# Nanobody substitutions against a putative Bacteroides alcohol dehydrogenase

The target is a putative alcohol dehydrogenase from Bacteroides.

Target sequence: MDTILLARFQSDYRANLLCSVLKNEGIESFKRNENSATVLAGLPGFEIEVYVFDKDYERAKEIYAEGFPDAAQ

Starting nanobody sequence: QVQLVESGGGLVQAGGSLRLSCAASGRTSSIKNMGWFRQAPGKEREFVAAIRWSGGRTYYADSVKGRFTISRDNAKNTVYLQMNSLKPEDTAVYYCAATERRSLGFLDDAYDYWGQGTQVTVSS

Computed backbone of the complex, before any changes:
């Protein structure tokens, strides 16, 4: 079972909030702190990545878009 | 243009229940989403629950799942937070928030209108 990158945050608070809501929806999520990937595009600082399983991606994406509309576009 | 007034806070023993109310007045037809946030002393304000005004879709923080229920009363322009099985860690000032935005945000910067807050204290 593969995981897919769902979202990137520059804030532990926001990443934890998304993971909290996903858990309530029965969706497992995994955080990864990524320092090397965040500097490649000239982005500032560390990014926190949130991953989900393939089977949950479409629903997780809807939740992410609902809760963080500016990020989801 | 929208005013929010919370009520129902107070002191309660652990394991008890409280029902918070948030009455909206003014230009309430523009409200699309409402939510509850809380702030404990010395901590950042955190998301508790949100409800879409149309359709009633709800979201909760994991810390309150199964214990808290957000609901609405269209006739009274009021949203409620039923809090059951309260724990000392639920002690905080609870804030009602509302937005005219179509998306139901989890972040406090997604909300345009805020109440004054109501204190909830859960004693052990």
């Amino acid at each position: 079972m593969d995981t897919i990158l769902l979202a990137r945050f520059q804030s532990d608070y926001r990443a934890n909030l998304l993971c909290s809501v996903l858990k309530n929806e029965g969706i497992e999520s995994f955080k990864r702190n990524e320092n090397s990937a965040t500097v490649l595009a000239g982005l500032p600082g560390f990014e926190i990545e949130v991953y989900v399983f393939d089977k949950d991606y479409e629903r997780a994406k809807e939740i992410y878009a609902e809760g963080f509309p500016d990020a989801a576009q | 243009q929208v005013q929010l007034v919370e009520s129902g806070g107070g002191l309660v023993q652990a394991g008890g229940s409280l029902r918070l109310s948030c009455a909206a007045s003014g230009r309430t037809s523009s409200i699309k989403n409402m939510g509850w946030f809380r702030q404990a002393p010395g901590k950042e304000r955190e998301f508790v629950a949100a409800i879409r005004w149309s359709g009633g879709r709800t979201y909760y923080a994991d810390s309150v799942k199964g214990r808290f229920t957000i609901s609405r009363d269209n006739a009274k322009n009021t949203v409620y937070l039923q809090m059951n099985s309260l724990k000392p860690e639920d002690t905080a000032v609870y804030y009602c928030a509302a937005t005219e935005r179509r998306s139901l945000g989890f972040l406090d910067d997604a909300y345009d209108y805020w109440g004054q807050g109501t204190q909830v204290t859960v004693s052990s």

Every structure and binding outcome described here is computationally predicted rather than measured.

## Round 1

The CDR3 substitutions S103K and L104V are together predicted to boost binding, and the variant becomes the incumbent. Binder Ser103 rests against target Pro69; lysine keeps that contact and adds packing and a salt bridge with target Glu66. Val104, like the leucine, touches Glu66 and hydrogen-bonds to it through the backbone. The new charge pair plausibly helps, although binder Tyr59 loses contact with target Val21 and Ile63.

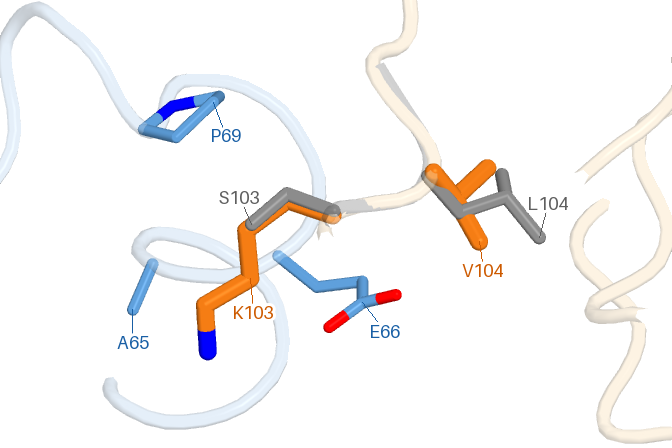
S103K and L104V, with old side chains in gray, new ones in orange, and target Ala65, Glu66 and Pro69 in blue. The close-ups each come from a single predicted structure, whose polar contacts are dashed; the text goes by what most predictions agree on, which may be fewer bonds.

## Round 2

G105N with L107T leaves the ranking about unchanged, so the incumbent stays. Asn105 preserves glycine's backbone hydrogen bond with target Glu66 and reaches target Pro69, while Thr107 retains leucine's contacts with target Arg14 and Phe68. Binder Lys103 loses its salt bridge, so gains and losses may cancel.

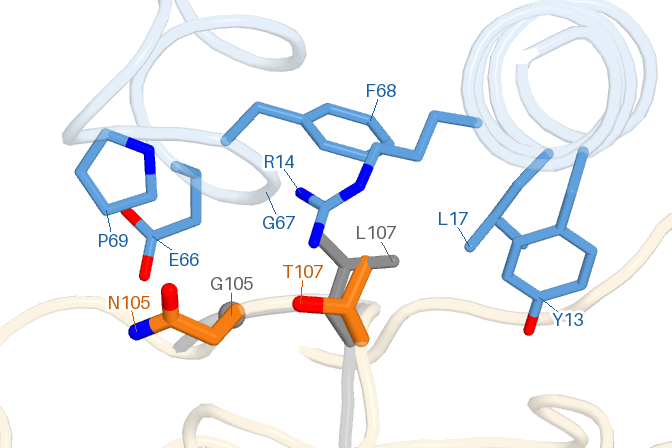
G105N and L107T near target Arg14, Glu66, Phe68 and Pro69.

## Round 3

With R52Q and Y59L in CDR2, the design ranks far worse and is discarded. In the incumbent, Arg52 forms a salt bridge with target Glu66, and Tyr59 lies against the same residue. The variant cannot be placed reliably, but losing both the charge and the ring is a plausible cause.

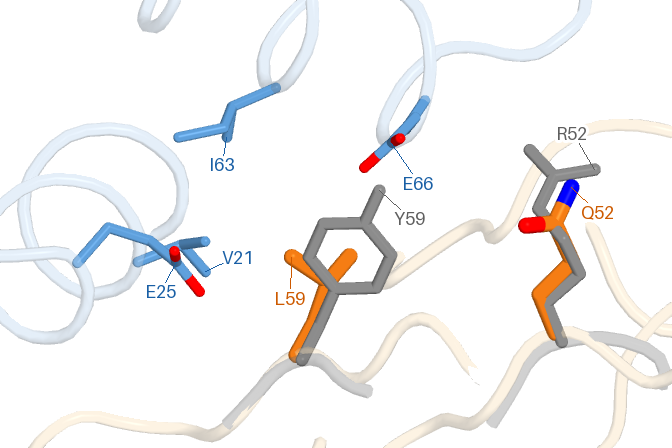
R52Q and Y59L beside target Val21, Glu25, Ile63 and Glu66.

## Round 4

K103Q and G105D are predicted to destabilize the complex severely, and neither is kept. Glutamine cannot reproduce lysine's salt bridge with target Glu66, while aspartate puts a negative charge where the binder backbone bonds to that acidic residue. Repulsion is possible, though the new geometry is uncertain.

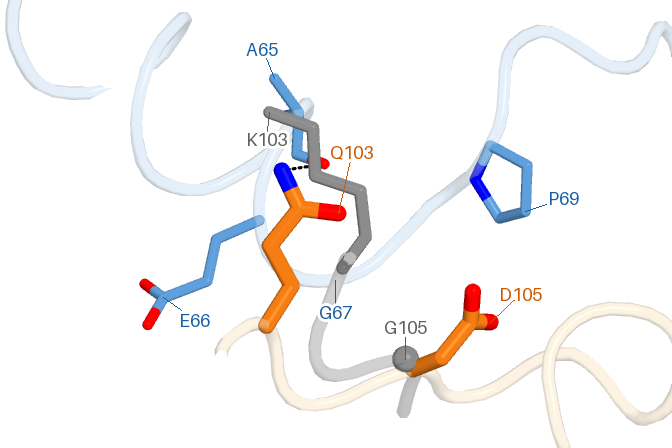
K103Q and G105D with target Glu66, Gly67 and Pro69.

## Round 5

After R52Y and K103Y, the modelled interaction gets much weaker, leaving the incumbent in place. Both original side chains pair with target Glu66, and uncharged tyrosines can replace neither salt bridge. No dependable binding mode emerges, consistent with a need for positive charge here.

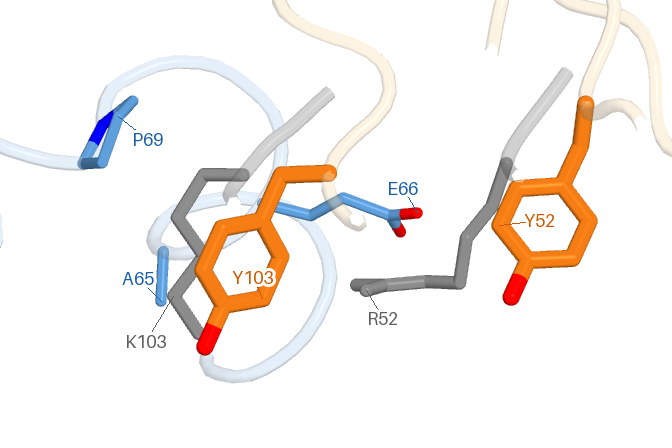
R52Y and K103Y around target Ala65, Glu66 and Pro69.

## Round 6

The V104T and L107R variant ranks far worse and is dropped. Threonine adds a hydroxyl where valine touches target Glu66, and arginine replaces a leucine lying against target Arg14 and Phe68. The new contacts are unresolved, but the two arginines may repel each other.

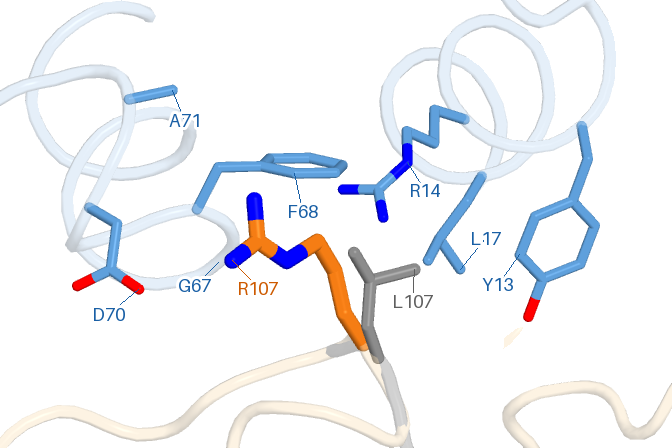
L107R among target Tyr13, Arg14, Leu17 and Phe68.

## Round 7

Combining F106M with L107F is predicted to diminish binding sharply, so the incumbent stands. Binder Phe106 occupies a largely hydrophobic patch of target Leu17, Val21, Ile63, Gly67 and Phe68, and shares a backbone hydrogen bond with Gly67. Flexible methionine may fill this patch poorly, and a ring at 107 may crowd its edge, but no trustworthy arrangement is available to confirm either idea.

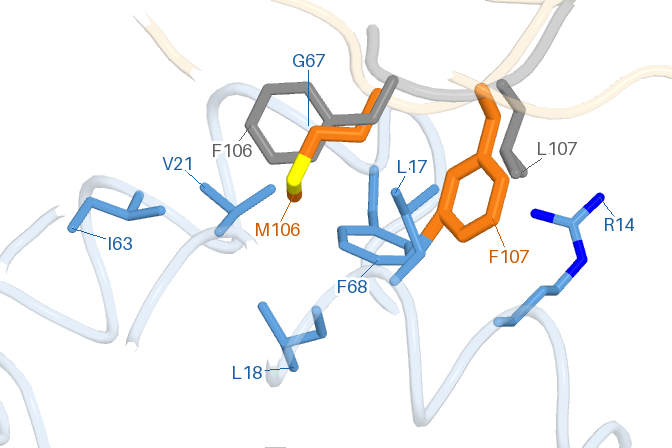
F106M and L107F against target Arg14, Leu17, Val21, Ile63 and Phe68.

## Round 8

R101K and V104N make the modelled interaction far weaker and are rejected. Binder Arg101 pairs with target Asp70, whereas Lys101 finds no lasting partner. Asn104 exchanges valine's contacts with target Glu66 for a backbone hydrogen bond with Gly67, and binder Lys103 loses its salt bridge. Although binder Tyr59 regains target Val21, the loop appears less well anchored.

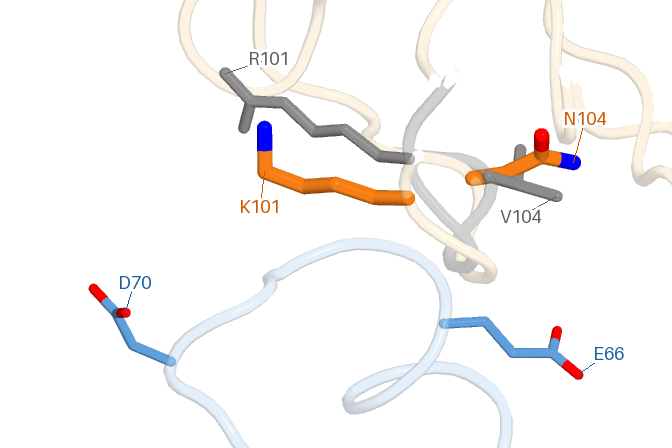
R101K and V104N near target Glu66 and Asp70.

## Round 9

Y59F with F106A ranks far worse than the incumbent, which is retained. Position 59, beside target Glu66, loses only a hydroxyl, while position 106 loses the entire ring that covers the hydrophobic patch. The latter seems the greater disruption, though the variant's placement is unclear and the effects are not separated.

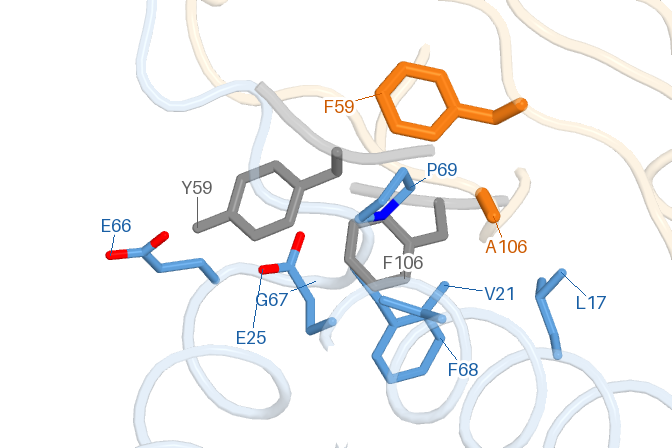
Y59F and F106A with target Leu17, Val21, Glu66 and Phe68.

## Round 10

Y59A and F106R are predicted to destabilize the complex greatly and are set aside. Alanine removes the ring that meets target Glu66, and arginine brings charge to a position facing target Leu17, Val21 and Ile63. Burying that charge would probably be costly, and the binder finds no well-defined position.

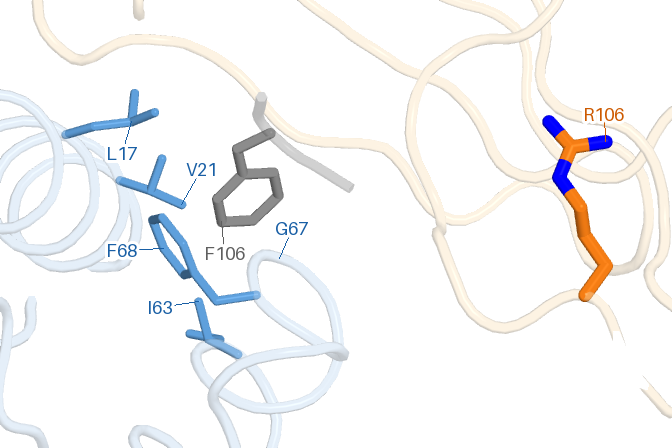
F106R, overlaid on the incumbent's pose, with target Leu17, Val21, Ile63 and Phe68.

## Round 11

With G105Y and L107Q, predicted binding diminishes steeply, and the incumbent remains. Tyrosine may be too bulky where glycine's backbone bonds to target Glu66, and glutamine may fit target Arg14 and Phe68 less well than leucine. The modelled structure is too uncertain to distinguish these explanations.

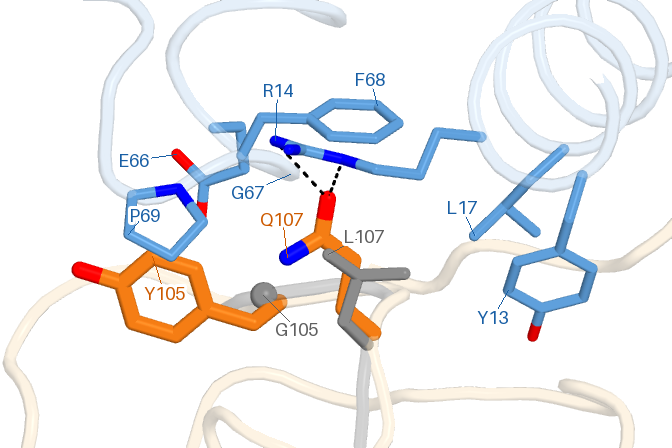
G105Y and L107Q beside target Arg14, Glu66, Phe68 and Pro69.

## Round 12

V104P plus F106Y ranks far worse and is not carried forward. Proline constrains the backbone and removes its amide hydrogen where valine bonds to target Glu66. Tyrosine adds a polar hydroxyl to the ring occupying the hydrophobic patch. Either could explain why no convincing complex is obtained.

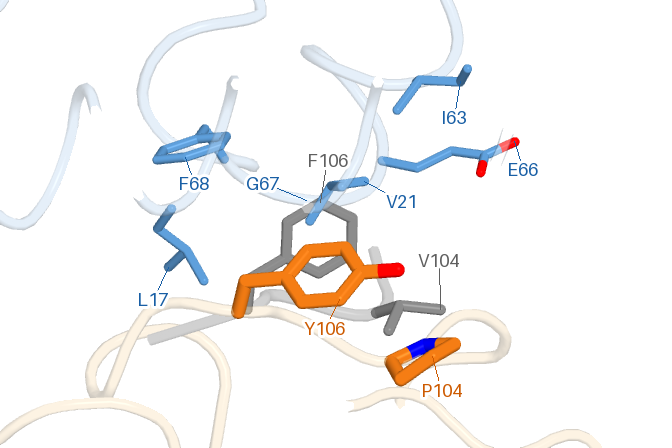
V104P and F106Y near target Leu17, Val21, Glu66 and Phe68.

## Round 13

Introducing K103W and F106I greatly weakens the modelled interaction, so both are discarded. Tryptophan lacks the charge that pairs lysine with target Glu66, and branched isoleucine may not span the patch from target Leu17 to Phe68 as phenylalanine does. The variant's own contacts cannot be assigned.

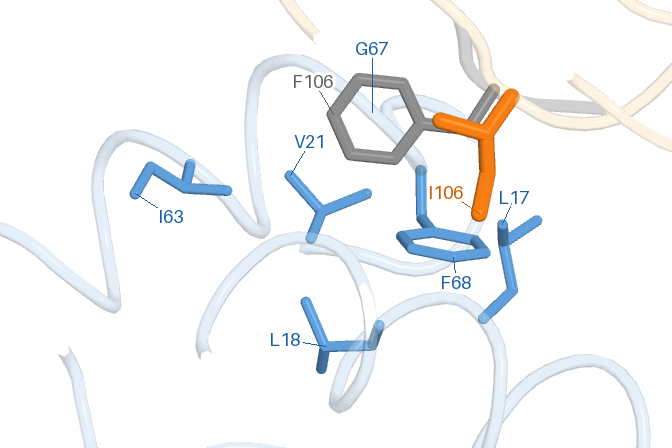
F106I, superimposed on the incumbent's pose, with target Leu17, Val21, Ile63 and Phe68.

## Round 14

With T99N and G105N, the design ranks far better and becomes the incumbent. Asn105 keeps the backbone hydrogen bond with target Glu66 and adds packing against Pro69. Position 99 has no persistent target contact before or after, and binder Arg101 loses its salt bridge with target Asp70.

These contacts do not fully explain so large a gain. G105N makes the same contacts in round 2 without improving the ranking, so either L107T masks its benefit there or T99N contributes here, perhaps by shaping CDR3.

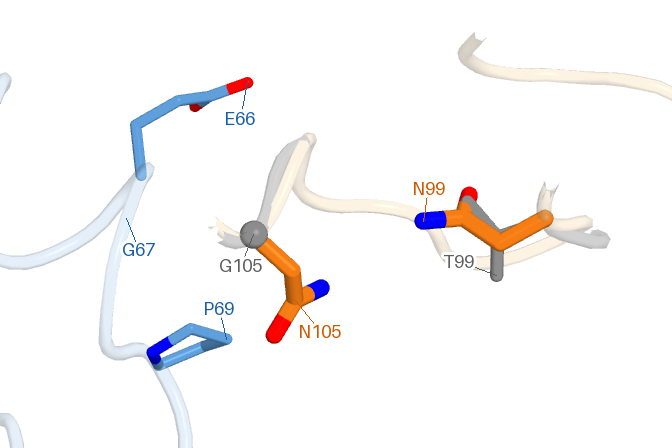
T99N and G105N with target Glu66, Gly67 and Pro69.

## Round 15

N105Q and L107I are predicted to diminish binding substantially relative to the new incumbent, which stays. Gln105 retains the backbone bond with target Glu66, but both it and binder Lys103 lose contact with target Pro69. Ile107 still touches target Arg14 and Phe68. The longer amide may fit poorly beside Pro69, though altered branching at 107 could also matter.

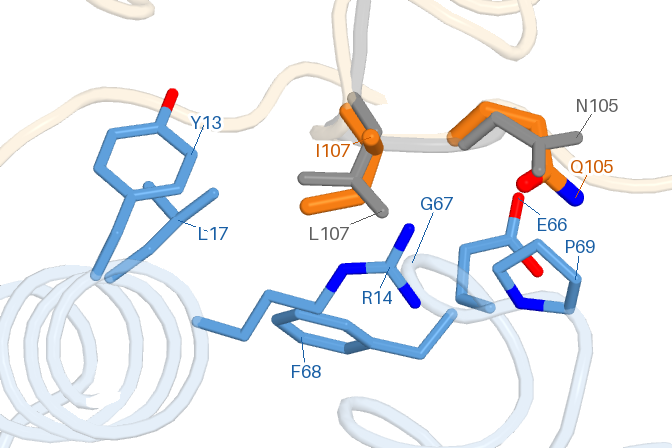
N105Q and L107I around target Arg14, Glu66, Phe68 and Pro69.

## Round 16

The pair K103R and L107F ranks far worse and is not adopted. Arg103 reproduces lysine's contacts with target Glu66 and Pro69, including the salt bridge, and Phe107 keeps leucine's partners. Binder Lys65 even gains a hydrogen bond to the backbone of target Asn24. The contacts leave this decline unexplained.

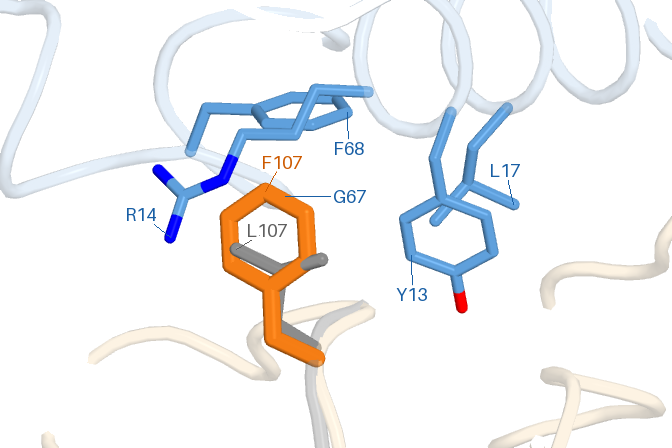
L107F beside target Tyr13, Arg14, Leu17 and Phe68.

## Round 17

Under R57Q and Y59Q, the modelled interaction becomes much weaker, and the incumbent holds. Binder Arg57 forms a salt bridge with target Glu25, while Tyr59 rests on target Val21 and Glu66. Glutamines supply neither the charge nor the aromatic surface, which may be why the binder's orientation becomes uncertain.

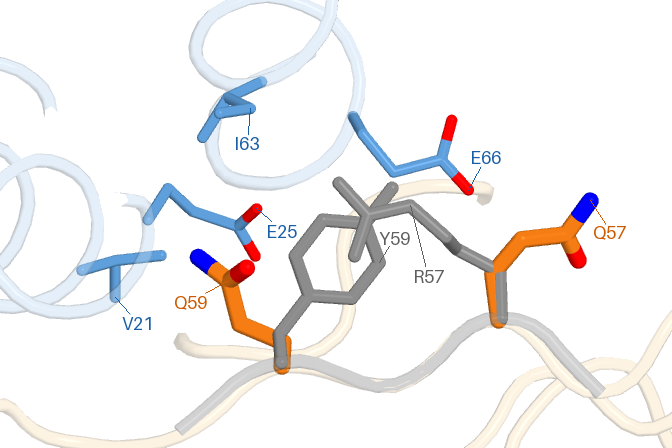
R57Q and Y59Q, laid over the incumbent's pose, with target Val21, Glu25 and Glu66.

## Round 18

Y59L together with L107R is predicted to destabilize the complex strongly and is rejected. The variant gives up the ring against target Val21 and Glu66 and puts positive charge at the position facing target Arg14. Its geometry is unreliable, as in rounds 3 and 6, suggesting that one or both substitutions are poorly tolerated.

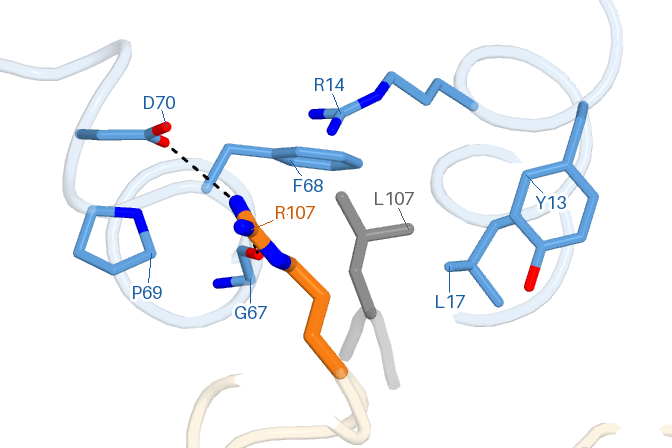
L107R near target Arg14, Leu17, Phe68 and Asp70.

## Round 19

R52I and F106L rank far worse, leaving the incumbent unchanged. Isoleucine cannot form arginine's salt bridge with target Glu66, and leucine offers the hydrophobic patch less surface than phenylalanine. Without a credible model of this complex, either loss remains a possible cause.

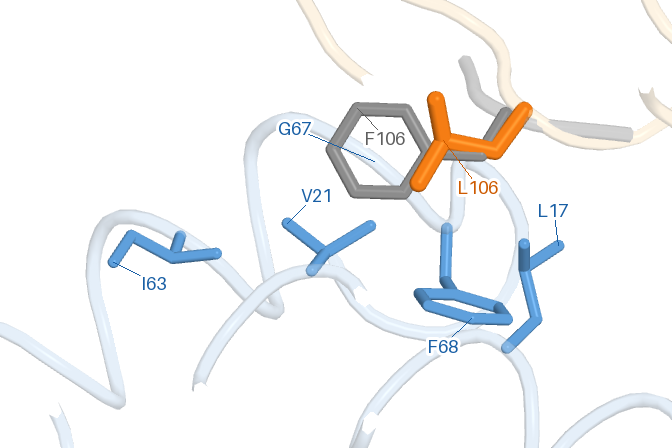
F106L against target Leu17, Val21, Ile63, Gly67 and Phe68.

## Final design

The best design comes from round 14. It carries T99N, S103K, L104V and G105N, ranks far better than the starting nanobody, and has a confidently predicted interface.

Final sequence: QVQLVESGGGLVQAGGSLRLSCAASGRTSSIKNMGWFRQAPGKEREFVAAIRWSGGRTYYADSVKGRFTISRDNAKNTVYLQMNSLKPEDTAVYYCAANERRKVNFLDDAYDYWGQGTQVTVSS

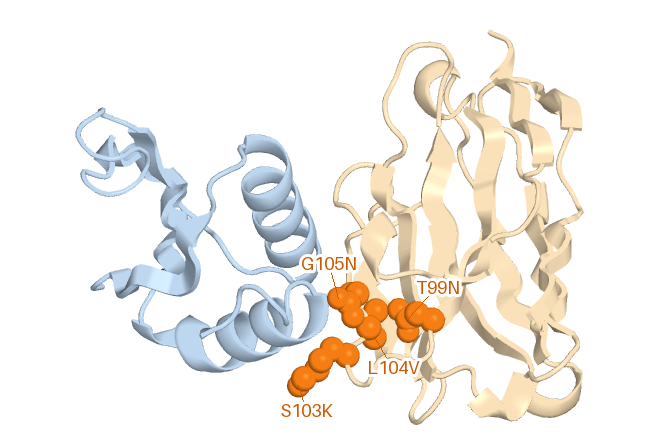
The whole final complex, with the target pale blue, the binder pale orange, and side chains that differ from the start as orange spheres.

## What the target wants from a binder

The predictions favor an aromatic anchor flanked by complementary charges, although paired substitutions make each positional preference an inference. Binder Phe106 covers the patch formed by target Leu17, Val21, Ile63, Gly67 and Phe68, with Leu107 and Tyr59 extending the packing. Binder Arg52 and Lys103 pair with target Glu66, and Arg57 with target Glu25.

Within CDR3, the favored combination has nonpolar Val104 and compact, polar Asn105, both bonded through their backbones to target Glu66, with Asn105 against target Pro69. Asn99 accompanies them without a steady target contact. The framework also takes part, though it is never varied: binder Phe47 meets target Leu17, Asp62 engages target Ser20 and Lys23, and Tyr60 and Lys65 contact target Asn24.

The predictions disfavor every tested variant that replaces binder Phe106, Tyr59 or Arg52. They also argue against polar residues or proline at 104, acidic or longer side chains at 105, and positive charge or aromatic bulk at 107. Even conservative substitutions call for caution, since a variant can keep its modelled contacts and still rank far worse.